The target was a helix-turn-helix protein from Romboutsia: MGLRILKSKRALFGLTQVKVANMMGMNTKTYNLKENGRVDFSLEEVVKISKVLNLNIKEVNEIFLNLDIEN

The starting binder was a nanobody, numbered sequentially along its chain: QVQLQESGGGLVQAGGSLRLSCAASGSTSSILIMGWYRQAPGKEREQVAGIFNNGRTEYADSVKGRFTISRDNDTVYLQMNSLKPEDTAVYYCAALRYDSSGPVGLDLYWGQGTQVTVSS

Here is the predicted structure of the unmutated complex.
Amino acid sequence: MGLRILKSKRALFGLTQVKVANMMGMNTKTYNLKENGRVDFSLEEVVKISKVLNLNIKEVNEIFLNLDIEN
Amino acid sequence: QVQLQESGGGLVQAGGSLRLSCAASGSTSSILIMGWYRQAPGKEREQVAGIFNNGRTEYADSVKGRFTISRDNDTVYLQMNSLKPEDTAVYYCAALRYDSSGPVGLDLYWGQGTQVTVSS
């Protein structure tokens, strides 16, 4: 599951789940559930977290989309 | 930029059917996902169905078996059968677009919404 990559990227920036949840405008419990795969991220949330964690399209695809986008 | 125009909403009796359409225009060649979301009064907007550029589809559990998403070029359809009062909501078309030419390449576009009302 690509959420392991999401956790790793958050940790590389030195950010706690509390801090990321605040940046996302959601409560920490909700963010924890999403990061652990219990609740899905919406597309709006995928776009927002990609900006929060400075994810490139390869990372976004590996974590969330699983598409073939190398053309 | 992408513009999305929904149509097909309306008032229908429980058990009835509606077909929503969403026409995309503008920079549509790099759309990765098109889909439908809905928002009932006082509730958060929720995903209903999505269709990926590789043909993969996804559905919310509450609509599986009743709703079908499909795509013809830059137009996406949502066939809604066996409608229930709890399906009443404003339905929004959404498109996730990727632009590889920029440093931040992921954009989400929304239509204006179309009202679906299911009476009992």
């Amino acid at each position: 599951m690509g959420l392991r990559i999401l956790k790793s990227k958050r940790a590389l920036f030195g950010l706690t789940q509390v801090k990321v949840a605040n940046m996302m405008g959601m409560n920490t419990k909700t963010y924890n559930l999403k990061e652990n795969g219990r609740v899905d991220f919406s597309l709006e949330e995928v776009v927002k977290i990609s900006k929060v964690l400075n994810l490139n399209i390869k990372e976004v695809n590996e974590i969330f989309l699983n598409l073939d986008i190398e053309n | 930029q992408v513009q999305l125009q929904e149509s097909g909403g309306g008032l229908v009796q429980a058990g009835g059917s509606l077909r929503l359409s969403c026409a995309a225009s503008g920079s549509t060649s790099s759309i990765l996902i098109m889909g439908w979301y809905r928002q009932a009064p006082g509730k958060e907007r929720e995903q209903v169905a999505g269709i990926f550029n590789n043909g993969r589809t996804e559905y919310a559990d509450s609509v599986k078996g009743r709703f079908t998403i499909s795509r013809d070029n830059d137009t996406v359809y949502l066939q809604m059968n066996s409608l229930k009062p709890e399906d009443t909501a404003v339905y929004y078309c959404a498109a996730l677009r990727y632009d590889s030419s920029g440093p931040v390449g992921l954009d989400l576009y929304w239509g204006q919404g179309t009202q679906v009302t299911v009476s009992s």

All structures and binding effects were predictions from computer-generated interfaces, not measurements.

Compared with the starting design, the variant carrying F52Y showed essentially no change in predicted affinity. In the binder's CDR2, F52 had rested against target L67. Tyrosine kept that contact and reached target L65, while binder L32 also settled against L67. The hydroxyl seemed tolerable on a retained aromatic ring, but the extra contacts brought no clear benefit, so the starting sequence remained the working design.

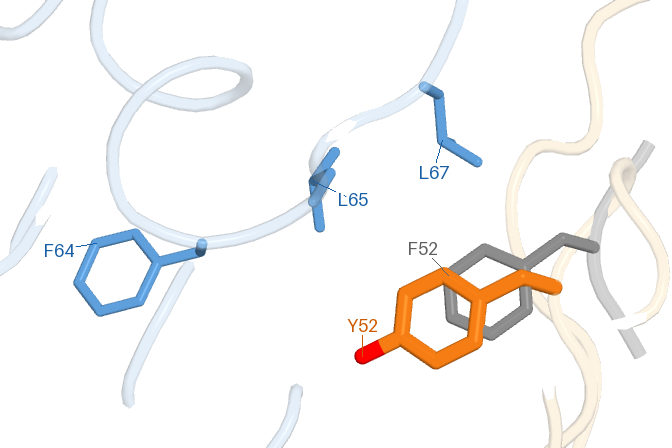
F52Y is shown with target F64, L65 and L67, with the old side chain gray, the new one orange and target residues blue. Dashes in these pictures mark polar contacts in a single prediction; the text goes by what most predictions agree on, which may be fewer bonds.

Engineered into the working design, L32V+F52I+R56V greatly loosened predicted binding. Beforehand, L32 in CDR1 had grazed target I57, L65, L67 and I69, F52 had lain against L67, and R56 in CDR2 had hydrogen-bonded to the target backbone at L65 and N66. The variant could not be placed reliably and was dropped. Valine cannot make arginine's side-chain hydrogen bonds, which offered one explanation, but the smaller side chains at 32 and 52 might also have contributed.

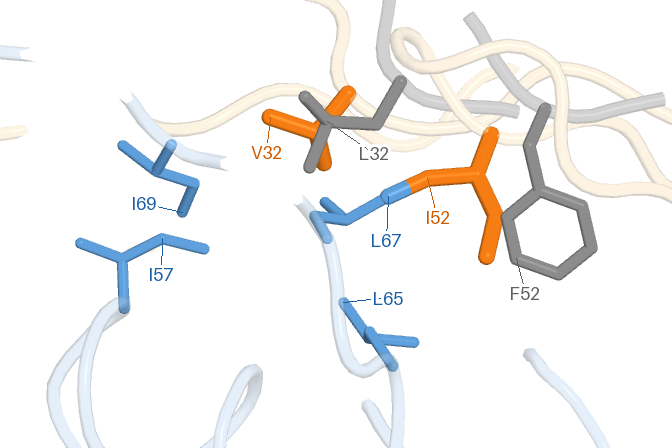
F52I and L32V are shown with target I57, L65, L67 and I69.

With N53M, predicted binding went up. The CDR2 asparagine had only brushed target L67, whereas methionine packed against it, as binder L32 now did too. A longer, flexible side chain probably covered this nonpolar leucine better than the short amide had. The variant became the working design.

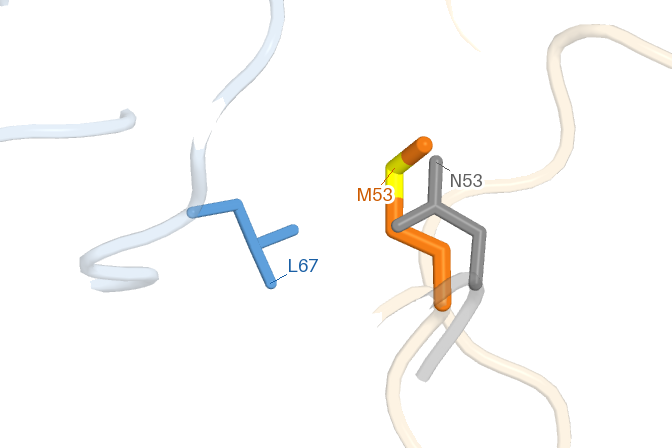
N53M is shown with target L67.

Set against M53N+Y98L, the working design was predicted to be the better binder, and it was kept. Returning to asparagine left position 53 with only a faint touch on target L67. In CDR3, leucine at 98 still met target I57, as tyrosine had. In the framework, Y37 gained contact with target S42 and W110 lost contact with target E44. Undoing the earlier gain could have accounted for the decline, so the effect of Y98L itself stayed uncertain.

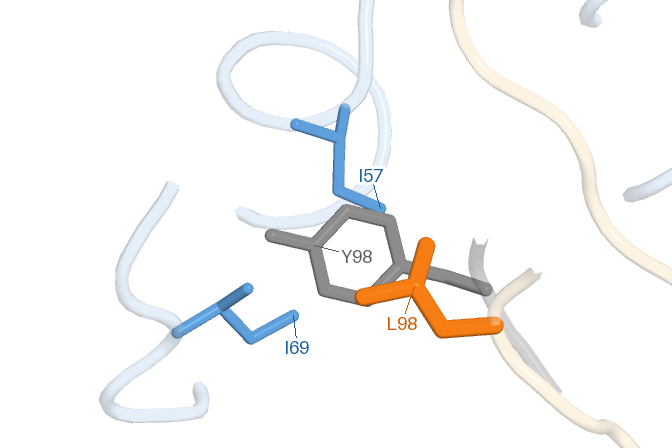
Y98L is shown with target I57 and I69.

Relative to the working design, the binder carrying I33A+M53D gained predicted affinity. Alanine at 33 in CDR1 still touched target L43, and aspartate at 53 still touched target L67. Around them, binder L32 gained target L65, F52 lost L67, and Y37 moved both its packing and its hydrogen bond to the target backbone from L43 to E44. A smaller residue at 33 may have let the surfaces settle differently. Aspartate is not an obvious partner for leucine, however, and neither replacement was tested alone. Both were carried forward.

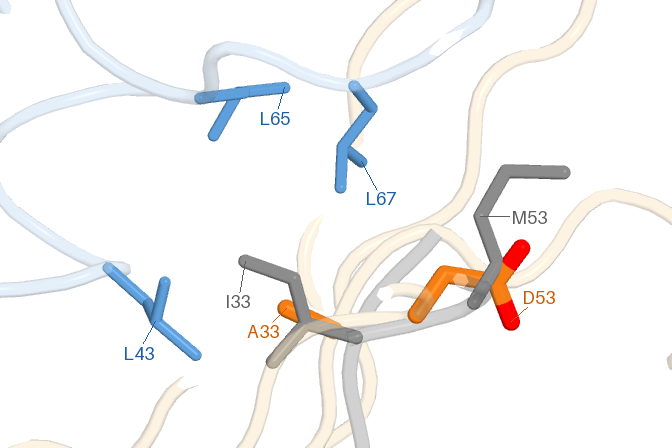
I33A+M53D is shown with target L43, L65 and L67.

Introducing A33V+L106E sharply weakened computed binding. A33 had contacted target L43, and L106 in CDR3 had sat against target V47 and V60. No dependable arrangement emerged for the variant, which was discarded. Burying a glutamate among valines would strip water from a charge without giving it a partner, a plausible cause, although renewed bulk at 33 could have shared the blame.

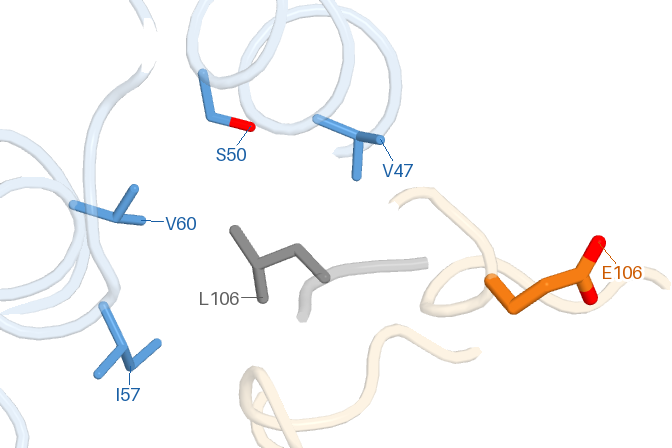
L106E is shown with target V47, S50, I57 and V60, with the variant laid onto the earlier design's pose.

With L106V alone, predicted binding went down. Valine reached the same target residues as leucine, V47 and V60, so the loss was not a matter of missing partners. Being shorter and branched closer to the backbone, it perhaps filled the space less snugly in this version of the loop. The working design kept its leucine.

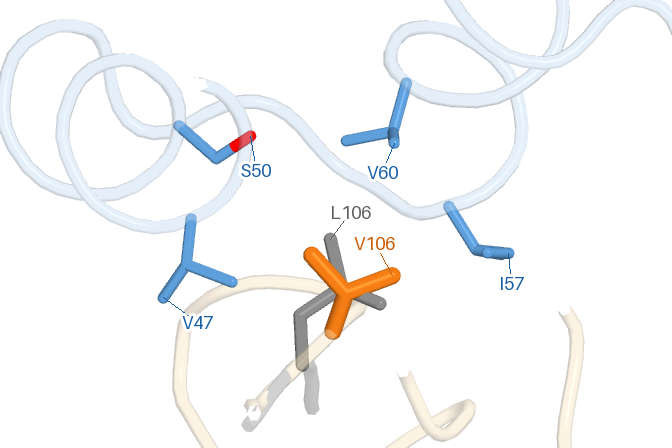
L106V is shown with target V47, S50, I57 and V60.

Against N54T+L96Q+Y98R, the working design remained by far the better predicted binder. N54 in CDR2 had hydrogen-bonded to the backbone of target N66 and touched L67, while L96 and Y98 in CDR3 had covered target L65 and I57, respectively. The variant had no trustworthy placement and was set aside. Putting polar and charged groups against these greasy residues was probably costly, but the three replacements could not be separated.

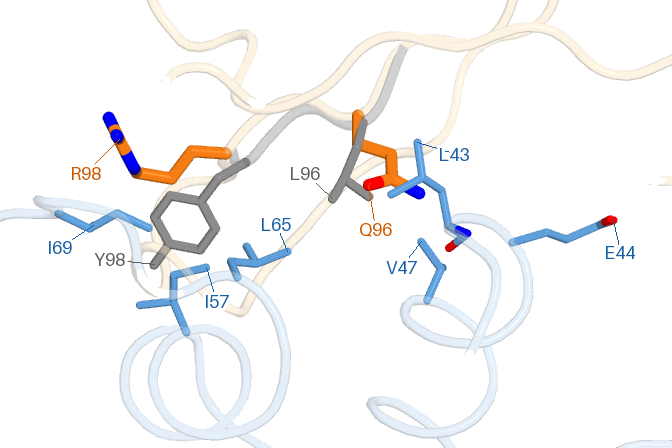
L96Q and Y98R are shown with target L43, E44, V47, I57, L65 and I69, with the variant superimposed on the earlier design's pose.

The binder carrying L106F showed a large loss of predicted affinity compared with the working design. Phenylalanine retained target V47 and V60 and added S50 and I57, and binder Y37 gained a hydrogen bond to the backbone of target L43. These gains did not explain the outcome. The rigid ring may have been too bulky to sit comfortably, since touching more residues need not mean fitting them well. The replacement was not kept.

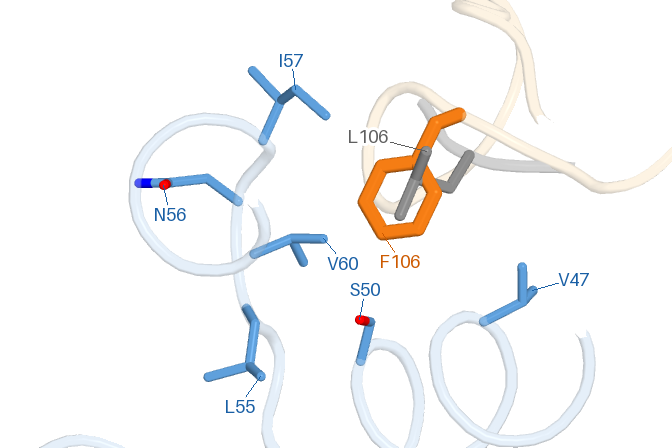
L106F is shown with target V47, S50, L55, N56, I57 and V60.

Built into the working design, G35A tightened predicted binding. Glycine at this CDR1 position had scarcely reached target L43, but alanine's methyl group rested against it. Binder L96 also came into contact with L43, and Y37 formed a hydrogen bond to target S42. The methyl probably filled a small gap beside the target leucine. This variant became the working design.

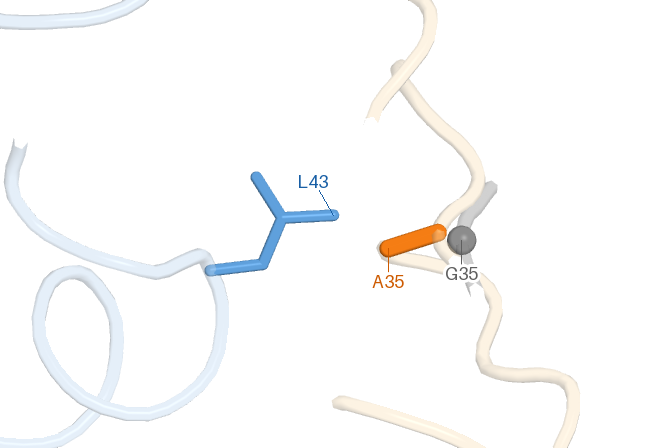
G35A is shown with target L43.

With Y98Q, predicted binding stayed about level. Glutamine lay against target I57, as tyrosine had, suggesting that this contact did not require an aromatic ring and that glutamine's methylene groups could serve. The working design retained Y98.

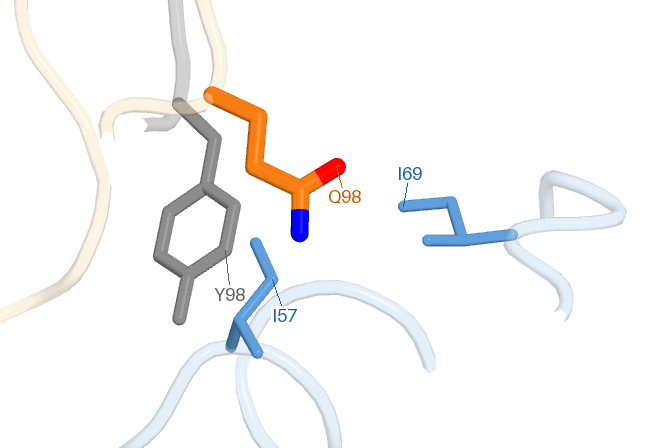
Y98Q is shown with target I57 and I69.

The D107E variant roughly matched the working design as a predicted binder. The CDR3 aspartate had only skimmed target V47, and the longer glutamate made no consistent contact. Exchanging one acid for another at the edge of the interface apparently mattered little, and D107 stayed.

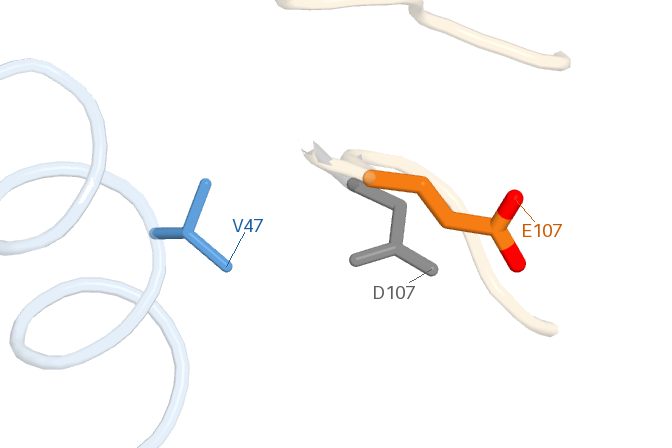
D107E is shown with target V47.

Compared with the working design, the binder carrying R97A+G102S+L106V showed a gain in predicted affinity. All three replacements lay in CDR3. Position 97 had no persistent target contact before or after, serine at 102 lightly touched target K51 where glycine had made no lasting contact, and valine at 106 only grazed target V47, I57 and V60. Meanwhile, binder P103 came to rest on target K51, and V104 on target L55.

Because L106V alone had been unfavorable in an earlier design, its effect seemed to depend on its surroundings. The loop may have rearranged so that neighboring residues took over some of the packing. No single replacement could be credited, and all three entered the working design.

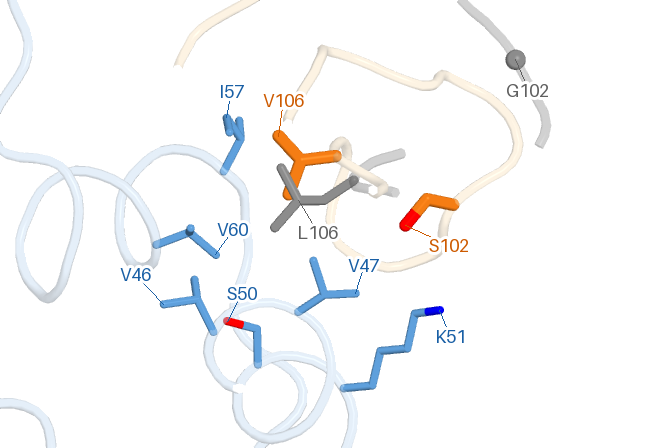
L106V and G102S are shown with target V46, V47, S50, K51, I57 and V60.

Added to the working design, N54S+Y98W+V104L greatly loosened modelled binding. Serine at 54 kept little of asparagine's contact with target L67, while tryptophan at 98 stayed on target I57. V104 had nestled against target S50, K51 and L55, but leucine met V47, S50 and V60 instead. Binder P103 also lost K51, and R56 lost its hydrogen bond to the backbone of target L65. The larger side chains may have displaced CDR3, though the CDR2 losses could have mattered as well. None was kept.

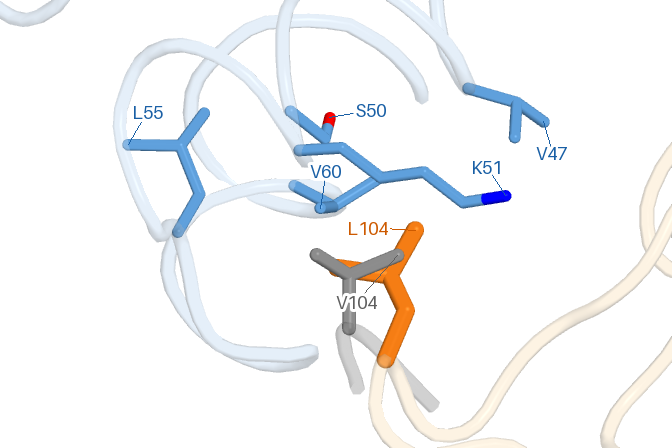
V104L is shown with target V47, S50, K51, L55 and V60.

With D107N, predicted binding held roughly steady. Aspartate had made glancing contact with target V47 and K51, whereas asparagine found no regular partner, and binder V104 lost target L55. The negative charge therefore seemed to contribute little, despite the nearby lysine. The working design was unchanged.

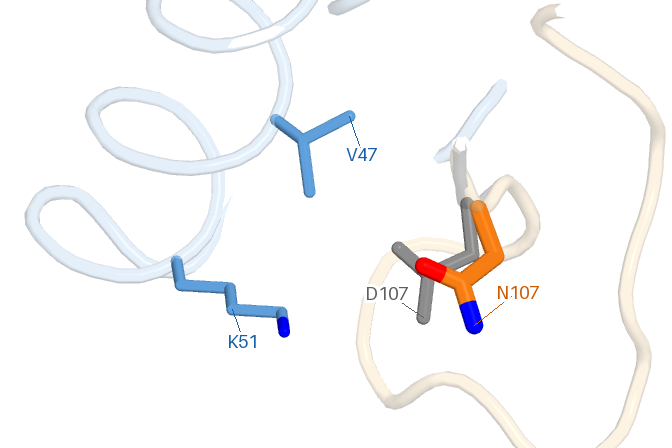
D107N is shown with target V47 and K51.

The E58L variant was predicted to bind about as well as the working design. In CDR2, E58 had pressed against target D40, bringing like charges together. Leucine preserved the contact without the repulsion, but any relief may have been offset by placing a nonpolar group beside a carboxylate. E58 was retained.

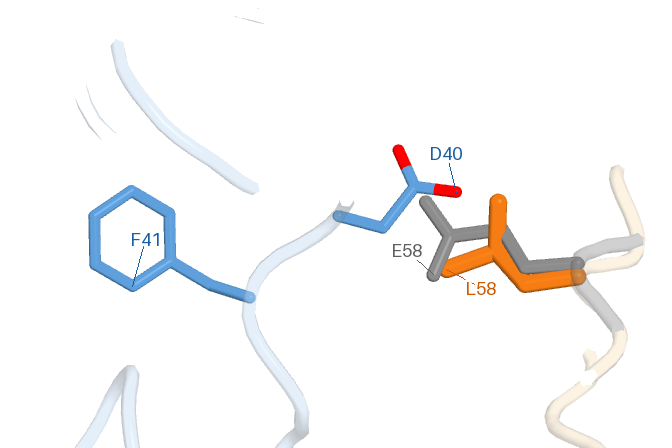
E58L is shown with target D40 and F41.

Relative to the working design, the binder carrying L108Y showed a large drop in predicted affinity. The CDR3 leucine had lain against target L43 and E44. Tyrosine touched E44 and V47 and hydrogen-bonded to E44, but no longer covered L43. The new hydrogen bond, which had to compete with water, probably could not repay the lost hydrophobic packing. The variant was rejected.

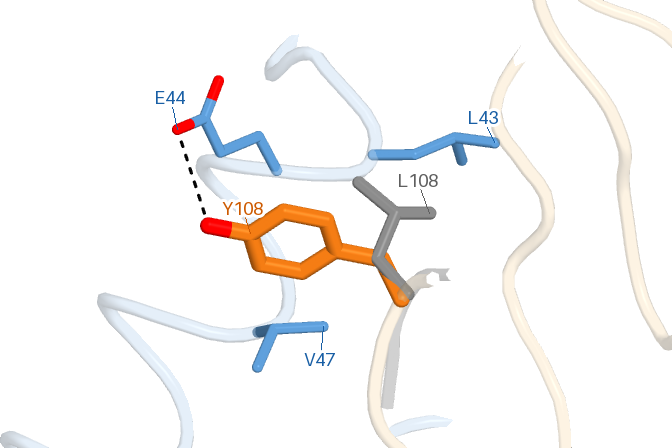
L108Y is shown with target L43, E44 and V47.

The best design overall carried I33A+G35A+N53D+R97A+G102S+L106V, had a confidently modelled interface and was predicted to bind far better than the start. Its sequence was: QVQLQESGGGLVQAGGSLRLSCAASGSTSSILAMAWYRQAPGKEREQVAGIFDNGRTEYADSVKGRFTISRDNDTVYLQMNSLKPEDTAVYYCAALAYDSSSPVGVDLYWGQGTQVTVSS

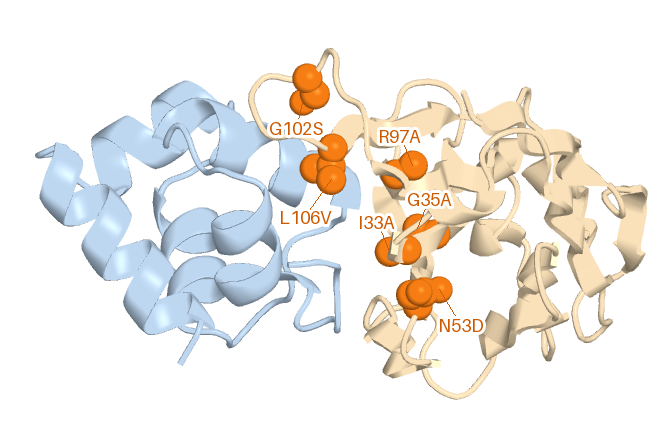
The whole final complex is shown with the target pale blue, the binder pale orange and side chains that differ from the start as orange spheres.

Taken together, the predictions favored closely fitted nonpolar side chains around target L43, supplied by binder A33, A35, F52, L96 and L108. Alanine was preferred to glycine at 35, and leucine strongly preferred to tyrosine at 108. Polar framework contacts bordered this patch: Y37 hydrogen-bonded to target S42 and the E44 backbone, Q47 bonded to the target L43 backbone, and R45 formed a salt bridge with target E44. These framework residues were never replaced, so their importance was inferred from the structure alone.

Target L65 and L67 were covered by binder L32, F52, D53, N54 and L96, while R56 offered hydrogen bonds to the target backbone at F64 and L65. Near target S50, K51 and L55, the favored CDR3 presented compact P103 and V104. Binder position 106 suited an aliphatic residue, leucine in the earlier loop or valine alongside A97 and S102. There was more freedom at binder positions 52, 58, 98 and 107, where the single replacements tried made little difference.

The predictions argued against aromatic bulk at binder positions 106 and 108. Less directly, because the evidence came from combined replacements, they also discouraged charge at 106, polarity at 96, enlargement at 104 and removal of R56. Above all, they favored side chains sized to the target's hydrophobic surface over those that merely touched more of it.